# Designing a minibinder against a Georgenia SRPBCC family protein

Target sequence: MRRALPVPAAAAFGLLTDLAGHHRWIPLTRTDAPPAPPRPGDLLTAVTAGVLPDRMVVTEVRAPAGDTAGVLRVRKEGPLLLGPVTIAVEPAGHDRCTVRWTEEVWLRGPLPRPLTRLLLAPTLEAMTAVALRWVARHLDERRAG

Starting binder, 81 residues: SNIDFDKWSDEDAVLFIISSIFHIIGHELEVAAKNGDVPKDLLDEFRSVDKRMGDRFPKIVEESKEKIRALHKKYGLPPPN

Co-folded model of the target and the binder:
């Protein structure tokens, strides 16, 4: 999922990498994560819709600097969902940025990985689309206030 | 994905998320509910949401089901839940 945000990359990155607060943006999700800032090796868990548990480890944290994108990478480690997740925040001038939230995730089990990636992709795209829309609405409210 | 969720309301996207979870892992949820690991009321809510999604977006749901069935057939797998 990709979305332009009307804030500096550093501000968007700070909000999107506050993993303990991700429940504010991801629909139907509760999270348990260390407080910001995230560090490689940090462990987090989430439960979506009360039924979909999700363990993750932070694998990379790079803050945005100048024209260089900020990057958060995590890896889903089960019990059901596996694979990498990337949130990249690219500066688009000093007051704007573009966020890319990519989930390349499959189900653990006997089904082929390419099949389960195709089955999950629309769900994850909808979740990330809503999440980025809620972040944008939050940022607009803060700018207005 | 062929679906542009940026044109969807928050409500419609959330209905789609709940419905798609039920279609992907519905059997696992039903087993978990029998074992007491998932509240039965939550599973009933998922069924209700799935019906509303099918009534509201029948073309999208039918096209998605056909694509998923074709992929299962290509890989020699039983149909999804």
């Amino acid at each position: 999922m990709r979305r332009a945000l009307p804030v500096p990359a550093a501000a968007a990155f700070g909000l999107l990498t506050d993993l303990a607060g991700h429940h504010r943006w991801i629909p139907l999700t509760r999270t348990d994560a260390p407080p910001a800032p995230p560090r490689p090796g940090d462990l987090l868990t989430a439960v979506t819709a009360g039924v979909l548990p999700d363990r993750m480890v932070v694998t990379e944290v790079r803050a945005p600097a100048g024209d260089t994108a900020g990057v958060l990478r995590v890896r889903k480690e089960g019990p059901l969902l596996l694979g990498p997740v990337t949130i990249a925040v690219e500066p688009a001038g000093h007051d704007r940025c573009t966020v890319r939230w990519t989930e390349e995730v499959w189900l653990r089990g006997p089904l082929p990985r390419p099949l389960t990636r195709l089955l999950l992709a629309p769900t994850l795209e909808a979740m990330t689309a809503v999440a980025l829309r809620w972040v944008a609405r939050h940022l607009d409210e803060r700018r207005a206030g | 994905s062929n679906i542009d969720f940026d044109k969807w309301s928050d409500e419609d996207a959330v209905l789609f998320i709940i419905s798609s979870i039920f279609h992907i892992i519905g059997h696992e949820l039903e087993v978990a509910a029998k074992n007491g690991d998932v509240p039965k009321d939550l599973l009933d809510e998922f069924r209700s949401v799935d019906k509303r999604m099918g009534d509201r977006f029948p073309k999208i749901v039918e096209e998605s089901k056909e694509k998923i069935r074709a992929l299962h057939k290509k890989y020699g797998l039983p149909p999804p839940n």

The site on this SRPBCC family protein includes a helical stretch running from nonpolar Leu119 through Ala126 to Arg133, Trp134 and Arg137, along with surfaces around the target's Leu28, Val51 and Leu111. All structures and binding outcomes here come from computation, not experiment.

Each variant is compared with the parent sequence, the best design so far, which stays in place unless a variant improves on it. Substitutions always refer to the binder.

## F5K/F16L

Binder Phe5 rests on target Glu125 and Ala126, and binder Phe16 on target Pro122 and Ala126. Does F5K/F16L weaken the interaction?

Yes, it is predicted to. No reliable pose emerges, so neither substitution can be singled out.

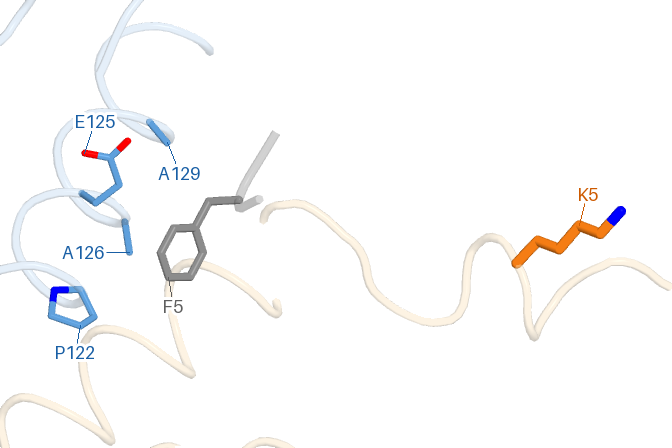
F5K overlaid on the parent pose, with the old side chain gray, the new one orange and target Pro122, Glu125, Ala126 and Ala129 blue. Throughout, dashed lines are the polar contacts of just the one model drawn; the text goes by what most predictions agree on, which may be fewer bonds.

## D10P/H72M

Binder Asp10 forms salt bridges with target Arg133 and Arg137 and a hydrogen bond with Trp134. Binder His72 grazes target Leu115. Would skipping D10P/H72M mean missing a better binder?

No, predicted binding declines. The pose is uncertain, but proline cannot supply the charge that paired with those arginines.

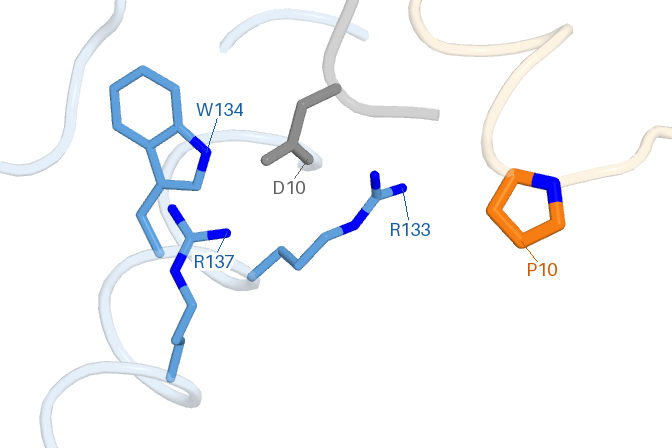
D10P overlaid on the parent pose beside target Arg133, Trp134 and Arg137.

## S9Y/D10S/S20E

Binder Ser9, next to the salt-bridging Asp10, skims target Arg133, while binder Ser20 hydrogen-bonds to target Thr123. Would you keep S9Y/D10S/S20E or drop it?

Drop it; modelled binding suffers. Its contacts are unresolved, though losing Asp10's charge is again a plausible cost.

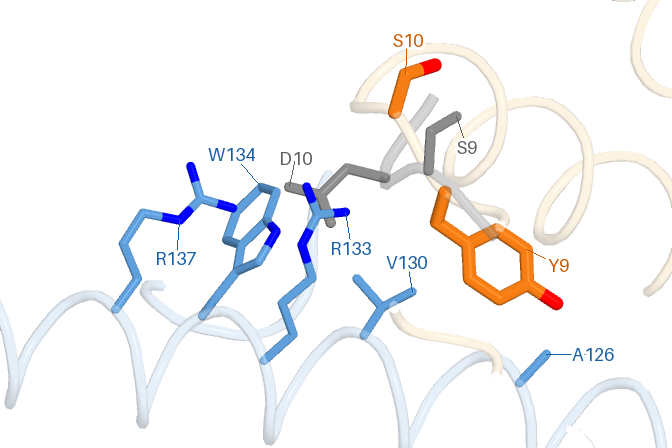
D10S and S9Y near target Val130, Arg133, Trp134 and Arg137.

## A13G/I18L/L71F

The binder's Ala13 brushes target Val130, its Ile18 meets target Leu28, and its Leu71 lies against target Leu115 and Leu118. Would A13G/I18L/L71F compromise the binder's hold?

Yes, a looser hold is expected. There is no dependable pose to inspect, although glycine might destabilize the binder's first helix.

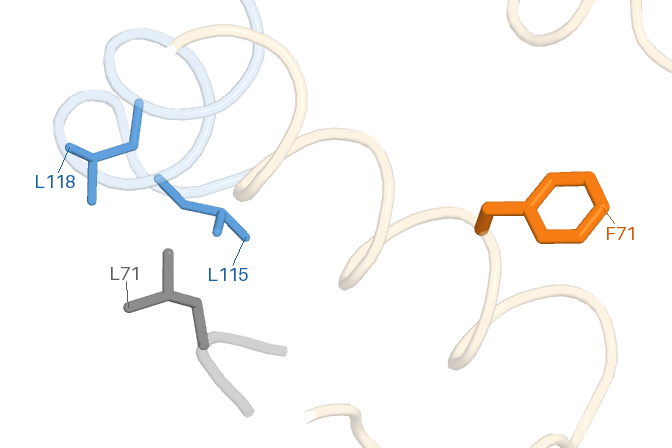
L71F overlaid on the parent pose beside target Leu115 and Leu118.

## F5E/V38M/F46I

Binder Phe5 sits against target Glu125 and Ala126, while binder Val38 and Phe46 both touch target Val51. Does F5E/V38M/F46I make the binder stickier?

No, it is predicted to be less sticky. Placement is uncertain, but the new glutamate could repel target Glu125.

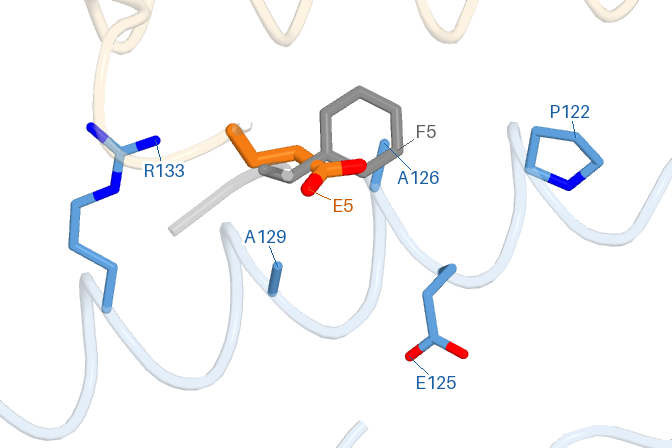
F5E near target Pro122, Glu125, Ala126 and Arg133.

## F16S/Y75F

Binder Phe16 covers target Pro122 and Ala126, and binder Tyr75 leans on target Pro112 and Leu115. Would F16S/Y75F strengthen the grip?

No, the computed grip weakens. Without a trustworthy pose, the cause stays open.

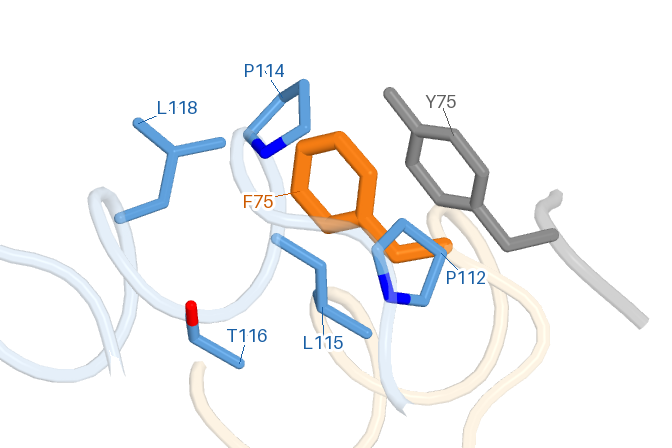
Y75F overlaid on the parent pose beside target Pro112, Leu115 and Leu118.

## F16I/L42S

Binder Leu42, in the second helix, contacts target Gly50 and Val51, away from binder Phe16's place on the target helix. Does F16I/L42S weaken the interaction?

Yes, in the prediction. The binder has no clear placement, though serine may sacrifice leucine's nonpolar contact.

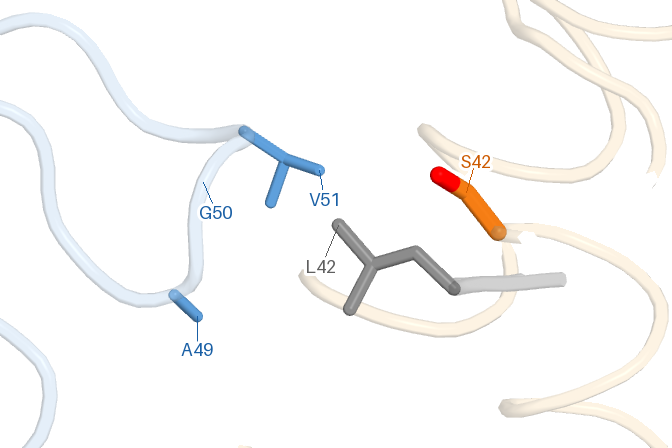
L42S overlaid on the parent pose beside target Ala49, Gly50 and Val51.

## D10G/I68E

Binder Asp10 pairs with target Arg133 and Arg137, and binder Ile68 touches target Leu119. Would discarding D10G/I68E lose a better binder?

No, predicted binding falls. The geometry is unresolved, but removing a paired charge and adding one beside leucine could both hurt.

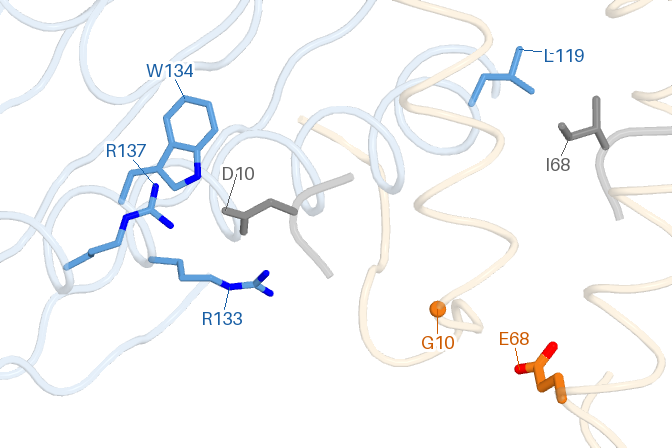
D10G and I68E overlaid on the parent pose beside target Leu119, Arg133, Trp134 and Arg137.

## D6Y/L71I/L77M

Binder Asp6 lightly touches target Met1, Arg3, Ala129 and Arg133. The binder's Leu71 meets target Leu115 and Leu118, and its Leu77 meets target Leu111. Is D6Y/L71I/L77M one to keep or drop?

Drop it; computed binding suffers. No credible pose shows why, though tyrosine gives up a negative charge near the target's arginines.

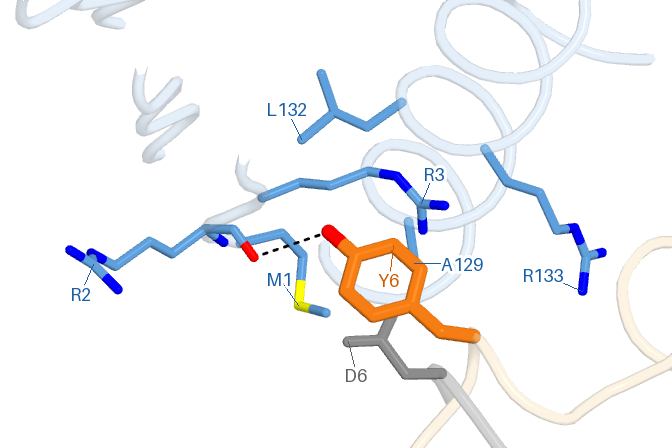
D6Y near target Met1, Arg3, Ala129 and Arg133.

## F16L/I18V/L42S

The binder's Phe16 contacts target Pro122 and Ala126, its Ile18 target Leu28, and its Leu42 target Gly50 and Val51. Is F16L/I18V/L42S likely to compromise the hold?

Yes, the modelled hold loosens. All three side chains shrink, perhaps burying less nonpolar surface, but the pose is too uncertain to tell.

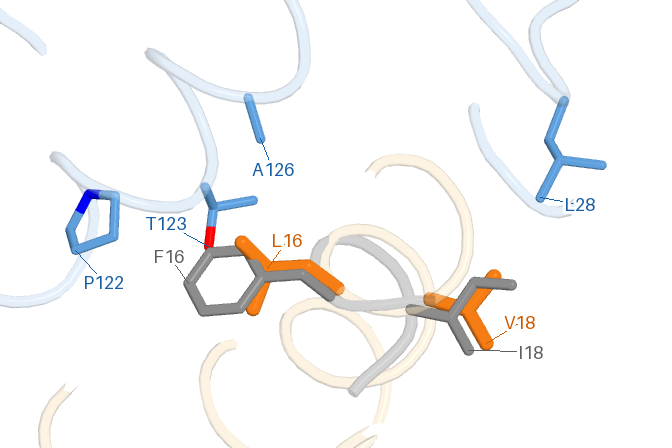
F16L and I18V near target Leu28, Pro122, Thr123 and Ala126.

## F5Y/F16Q

Binder Phe5 and Phe16 share target Ala126, and Phe5 also makes a backbone hydrogen bond to target Arg133. Does F5Y/F16Q make the binder stickier?

Yes, it is predicted to be stickier and becomes the parent sequence. Binder Tyr5 covers target Pro122, Glu125 and Ala126 without that hydrogen bond, while binder Gln16 retains only target Pro122.

The pose shifts. Binder Asp6 now makes a backbone bond to target Arg133 and touches target Met1, and binder His27 reaches target Leu111. Binder Ser20 and Leu29 leave target Thr123 and Val51, respectively. The gain may reflect this rearrangement, and neither substitution can take sole credit.

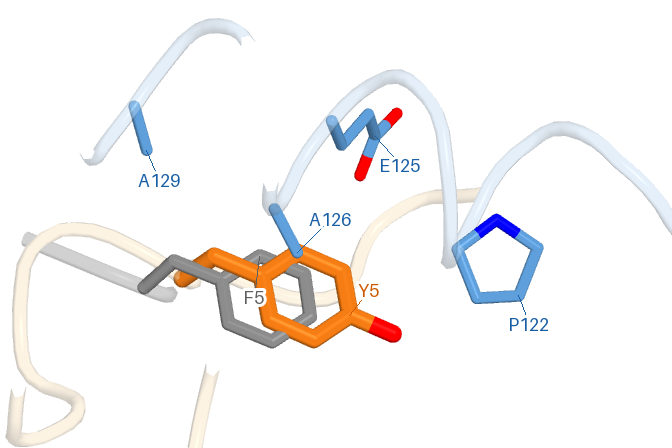
F5Y near target Pro122, Glu125, Ala126 and Ala129.

## Y5F/Q16F/E28M

Binder Tyr5 and Gln16 both touch target Pro122. Binder Glu28 lies against target Leu107, Gly109 and Leu111, hydrogen-bonding to Leu111's backbone. Would Y5F/Q16F/E28M strengthen the grip?

Yes, predicted binding strengthens greatly, and this becomes the parent sequence. Binder Met28 gives up the hydrogen bond but keeps those neighbours and adds target Pro110. The restored phenylalanines recover their contacts and binder Ser20 bonds to target Thr123 again, while the recent gains at binder Asp6 and His27 disappear.

Because two substitutions are reversions, E28M alone separates this design from the start and accounts for its advantage over that design. Flexible, uncharged methionine probably suits the largely nonpolar loop better than glutamate, which is costly to bury.

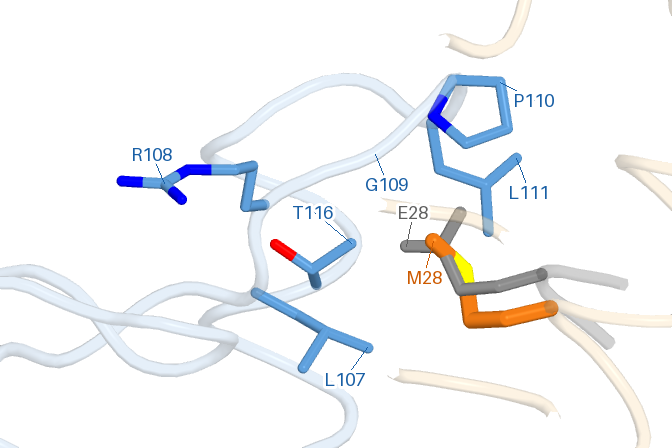
E28M near target Leu107, Gly109, Pro110 and Leu111.

## F16I/M28F/L42Y

The binder's Phe16 rests on target Pro122 and Ala126, its Met28 lines the target's Leu107–Leu111 loop, and its Leu42 now touches target Arg108. Does F16I/M28F/L42Y weaken the interaction?

Yes, the predicted loss is large. Bulky rings might crowd the loop, but there is no reliable pose to confirm this or to clear F16I.

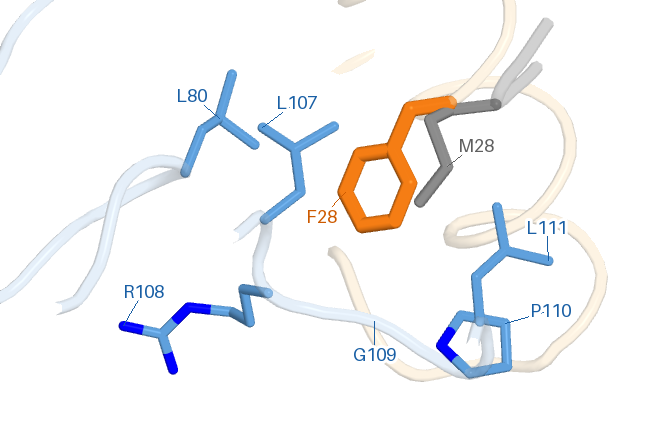
M28F near target Leu80, Leu107, Pro110 and Leu111.

## V14I/R56E

Binder Val14 touches target Pro27. Binder Arg56 hydrogen-bonds to the backbone of target Ala49 but sits near the like charge of target Arg30. Would passing over V14I/R56E mean missing a better binder?

No, computed binding declines. Binder Ile14 adds target Leu28, and binder Leu71, Tyr75 and Leu77 gain target Trp134, Glu141 and Arg137, respectively. Binder Glu56, however, finds no lasting partner, so the lost hydrogen bond may outweigh these additions and the relief from repulsion.

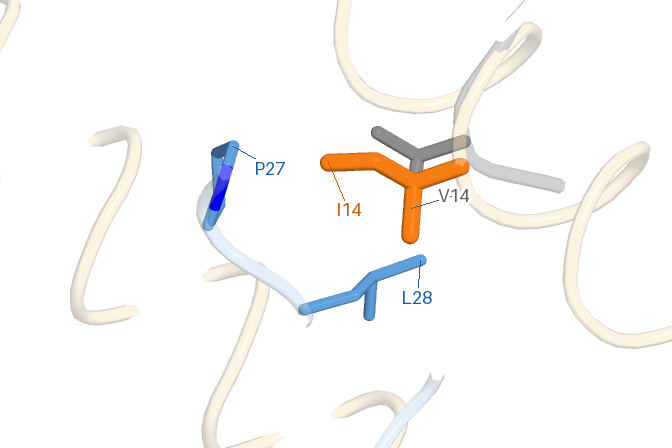
V14I near target Pro27 and Leu28.

## F5I/S20Q/M28V

The binder's Phe5 covers target Pro122, Glu125 and Ala126, its Ser20 bonds to target Thr123, and its Met28 spans the target's Leu107–Leu111 loop. Would you keep F5I/S20Q/M28V or drop it?

Drop it; predicted binding suffers badly. Binder Ile5 meets target Ala126 and Ala129 and loses the backbone bond to Arg133. Binder Gln20 touches target Thr123 without bonding, and binder Val28 reaches only target Pro110. Binder Val14 gains target Leu28, but binder Val31 and Val49 lose target Leu111 and Leu52. Shorter reach and missing hydrogen bonds probably both contribute.

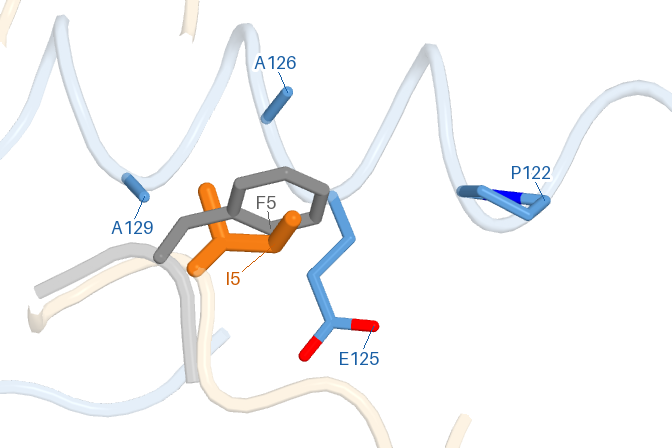
F5I near target Pro122, Glu125, Ala126 and Ala129.

## H27F/G36D/E45F

The binder's His27 grazes target Leu111, its loop residue Gly36 has no regular partner, and its Glu45 lies against target Pro79 and Leu80. Would H27F/G36D/E45F compromise the hold?

Unlikely; the modelled hold tightens greatly, making this the parent sequence. Binder Phe27 settles against target Leu111 and Leu119, and binder Phe45 covers target Leu52, Pro53, Pro79 and Leu80. Binder Asp36 stays unengaged.

Elsewhere, binder Val14, Ile18 and Ser20 gain packing, while binder Ile24 leaves target Leu120 and binder Met28 leaves target Pro110 and Leu111. Replacing polar side chains with rings on nonpolar patches plausibly explains the gain, although no substitution is tested alone.

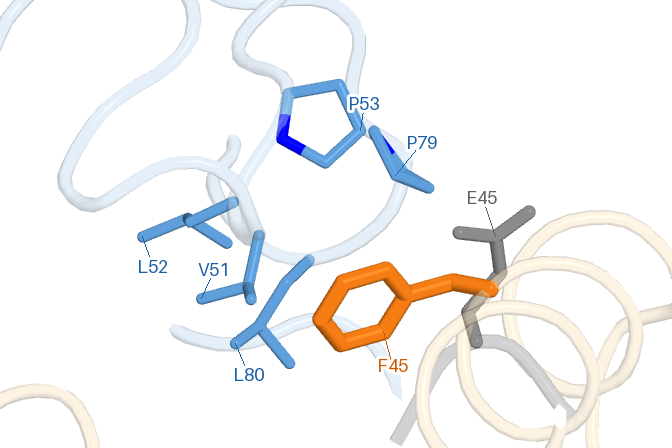
E45F near target Leu52, Pro53, Pro79 and Leu80.

## N2L/D6E/K51E

Binder Asp6 now forms a salt bridge with target Arg3, whereas binder Asn2 and Lys51 make no persistent target contact. Does N2L/D6E/K51E make the binder stickier?

No, it is predicted to be about equally sticky, so the parent sequence stays. Binder Glu6 preserves the bridge and adds target Met1, while the other two positions remain unengaged. Either acid appears to serve here.

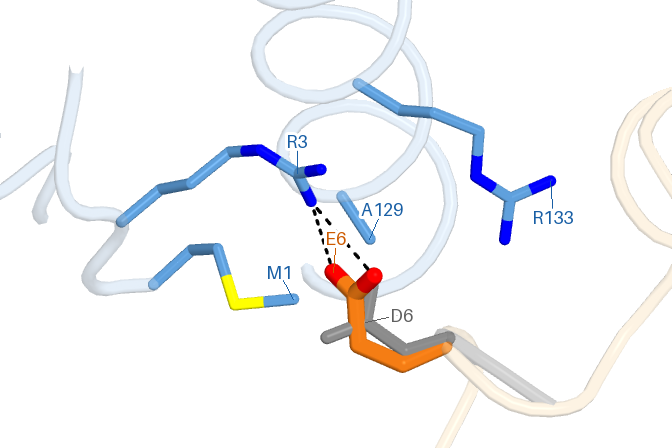
D6E near target Met1, Arg3, Ala129 and Arg133.

## What the predictions favor

The best design carries H27F/E28M/G36D/E45F and is predicted to bind far better than the start, with a confidently modelled interface.

Final sequence: SNIDFDKWSDEDAVLFIISSIFHIIGFMLEVAAKNDDVPKDLLDFFRSVDKRMGDRFPKIVEESKEKIRALHKKYGLPPPN

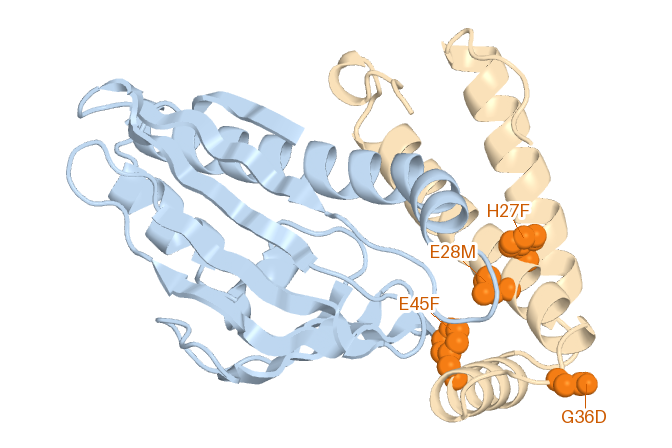
The final complex, with the target pale blue, the binder pale orange and side chains that differ from the start as orange spheres.

The predictions favor broad nonpolar coverage of this target. The clearest case is methionine at binder position 28, which ends up against target Leu80 and Leu107. Phenylalanines at binder positions 27 and 45, supported only jointly, cover the target's Leu111/Leu119 and Leu52/Pro53/Pro79/Leu80 patches. An aromatic ring at binder position 5 suits the target helix near Ala126. Binder Phe16 shares that surface, although glutamine there appears in one improved variant.

The favored polar contacts are binder Asp10 with target Arg133, Trp134 and Arg137, an acid at binder position 6 with target Arg3, and binder Ser20 with target Thr123. Binder Asp41, never varied, also pairs with target Arg55 and Arg108.

The predictions argue against removing binder Asp10, losing the ring at position 5, replacing Ser20 or Leu42, or putting valine or phenylalanine at 28. These cautions are tentative, because each comes from variants with several substitutions.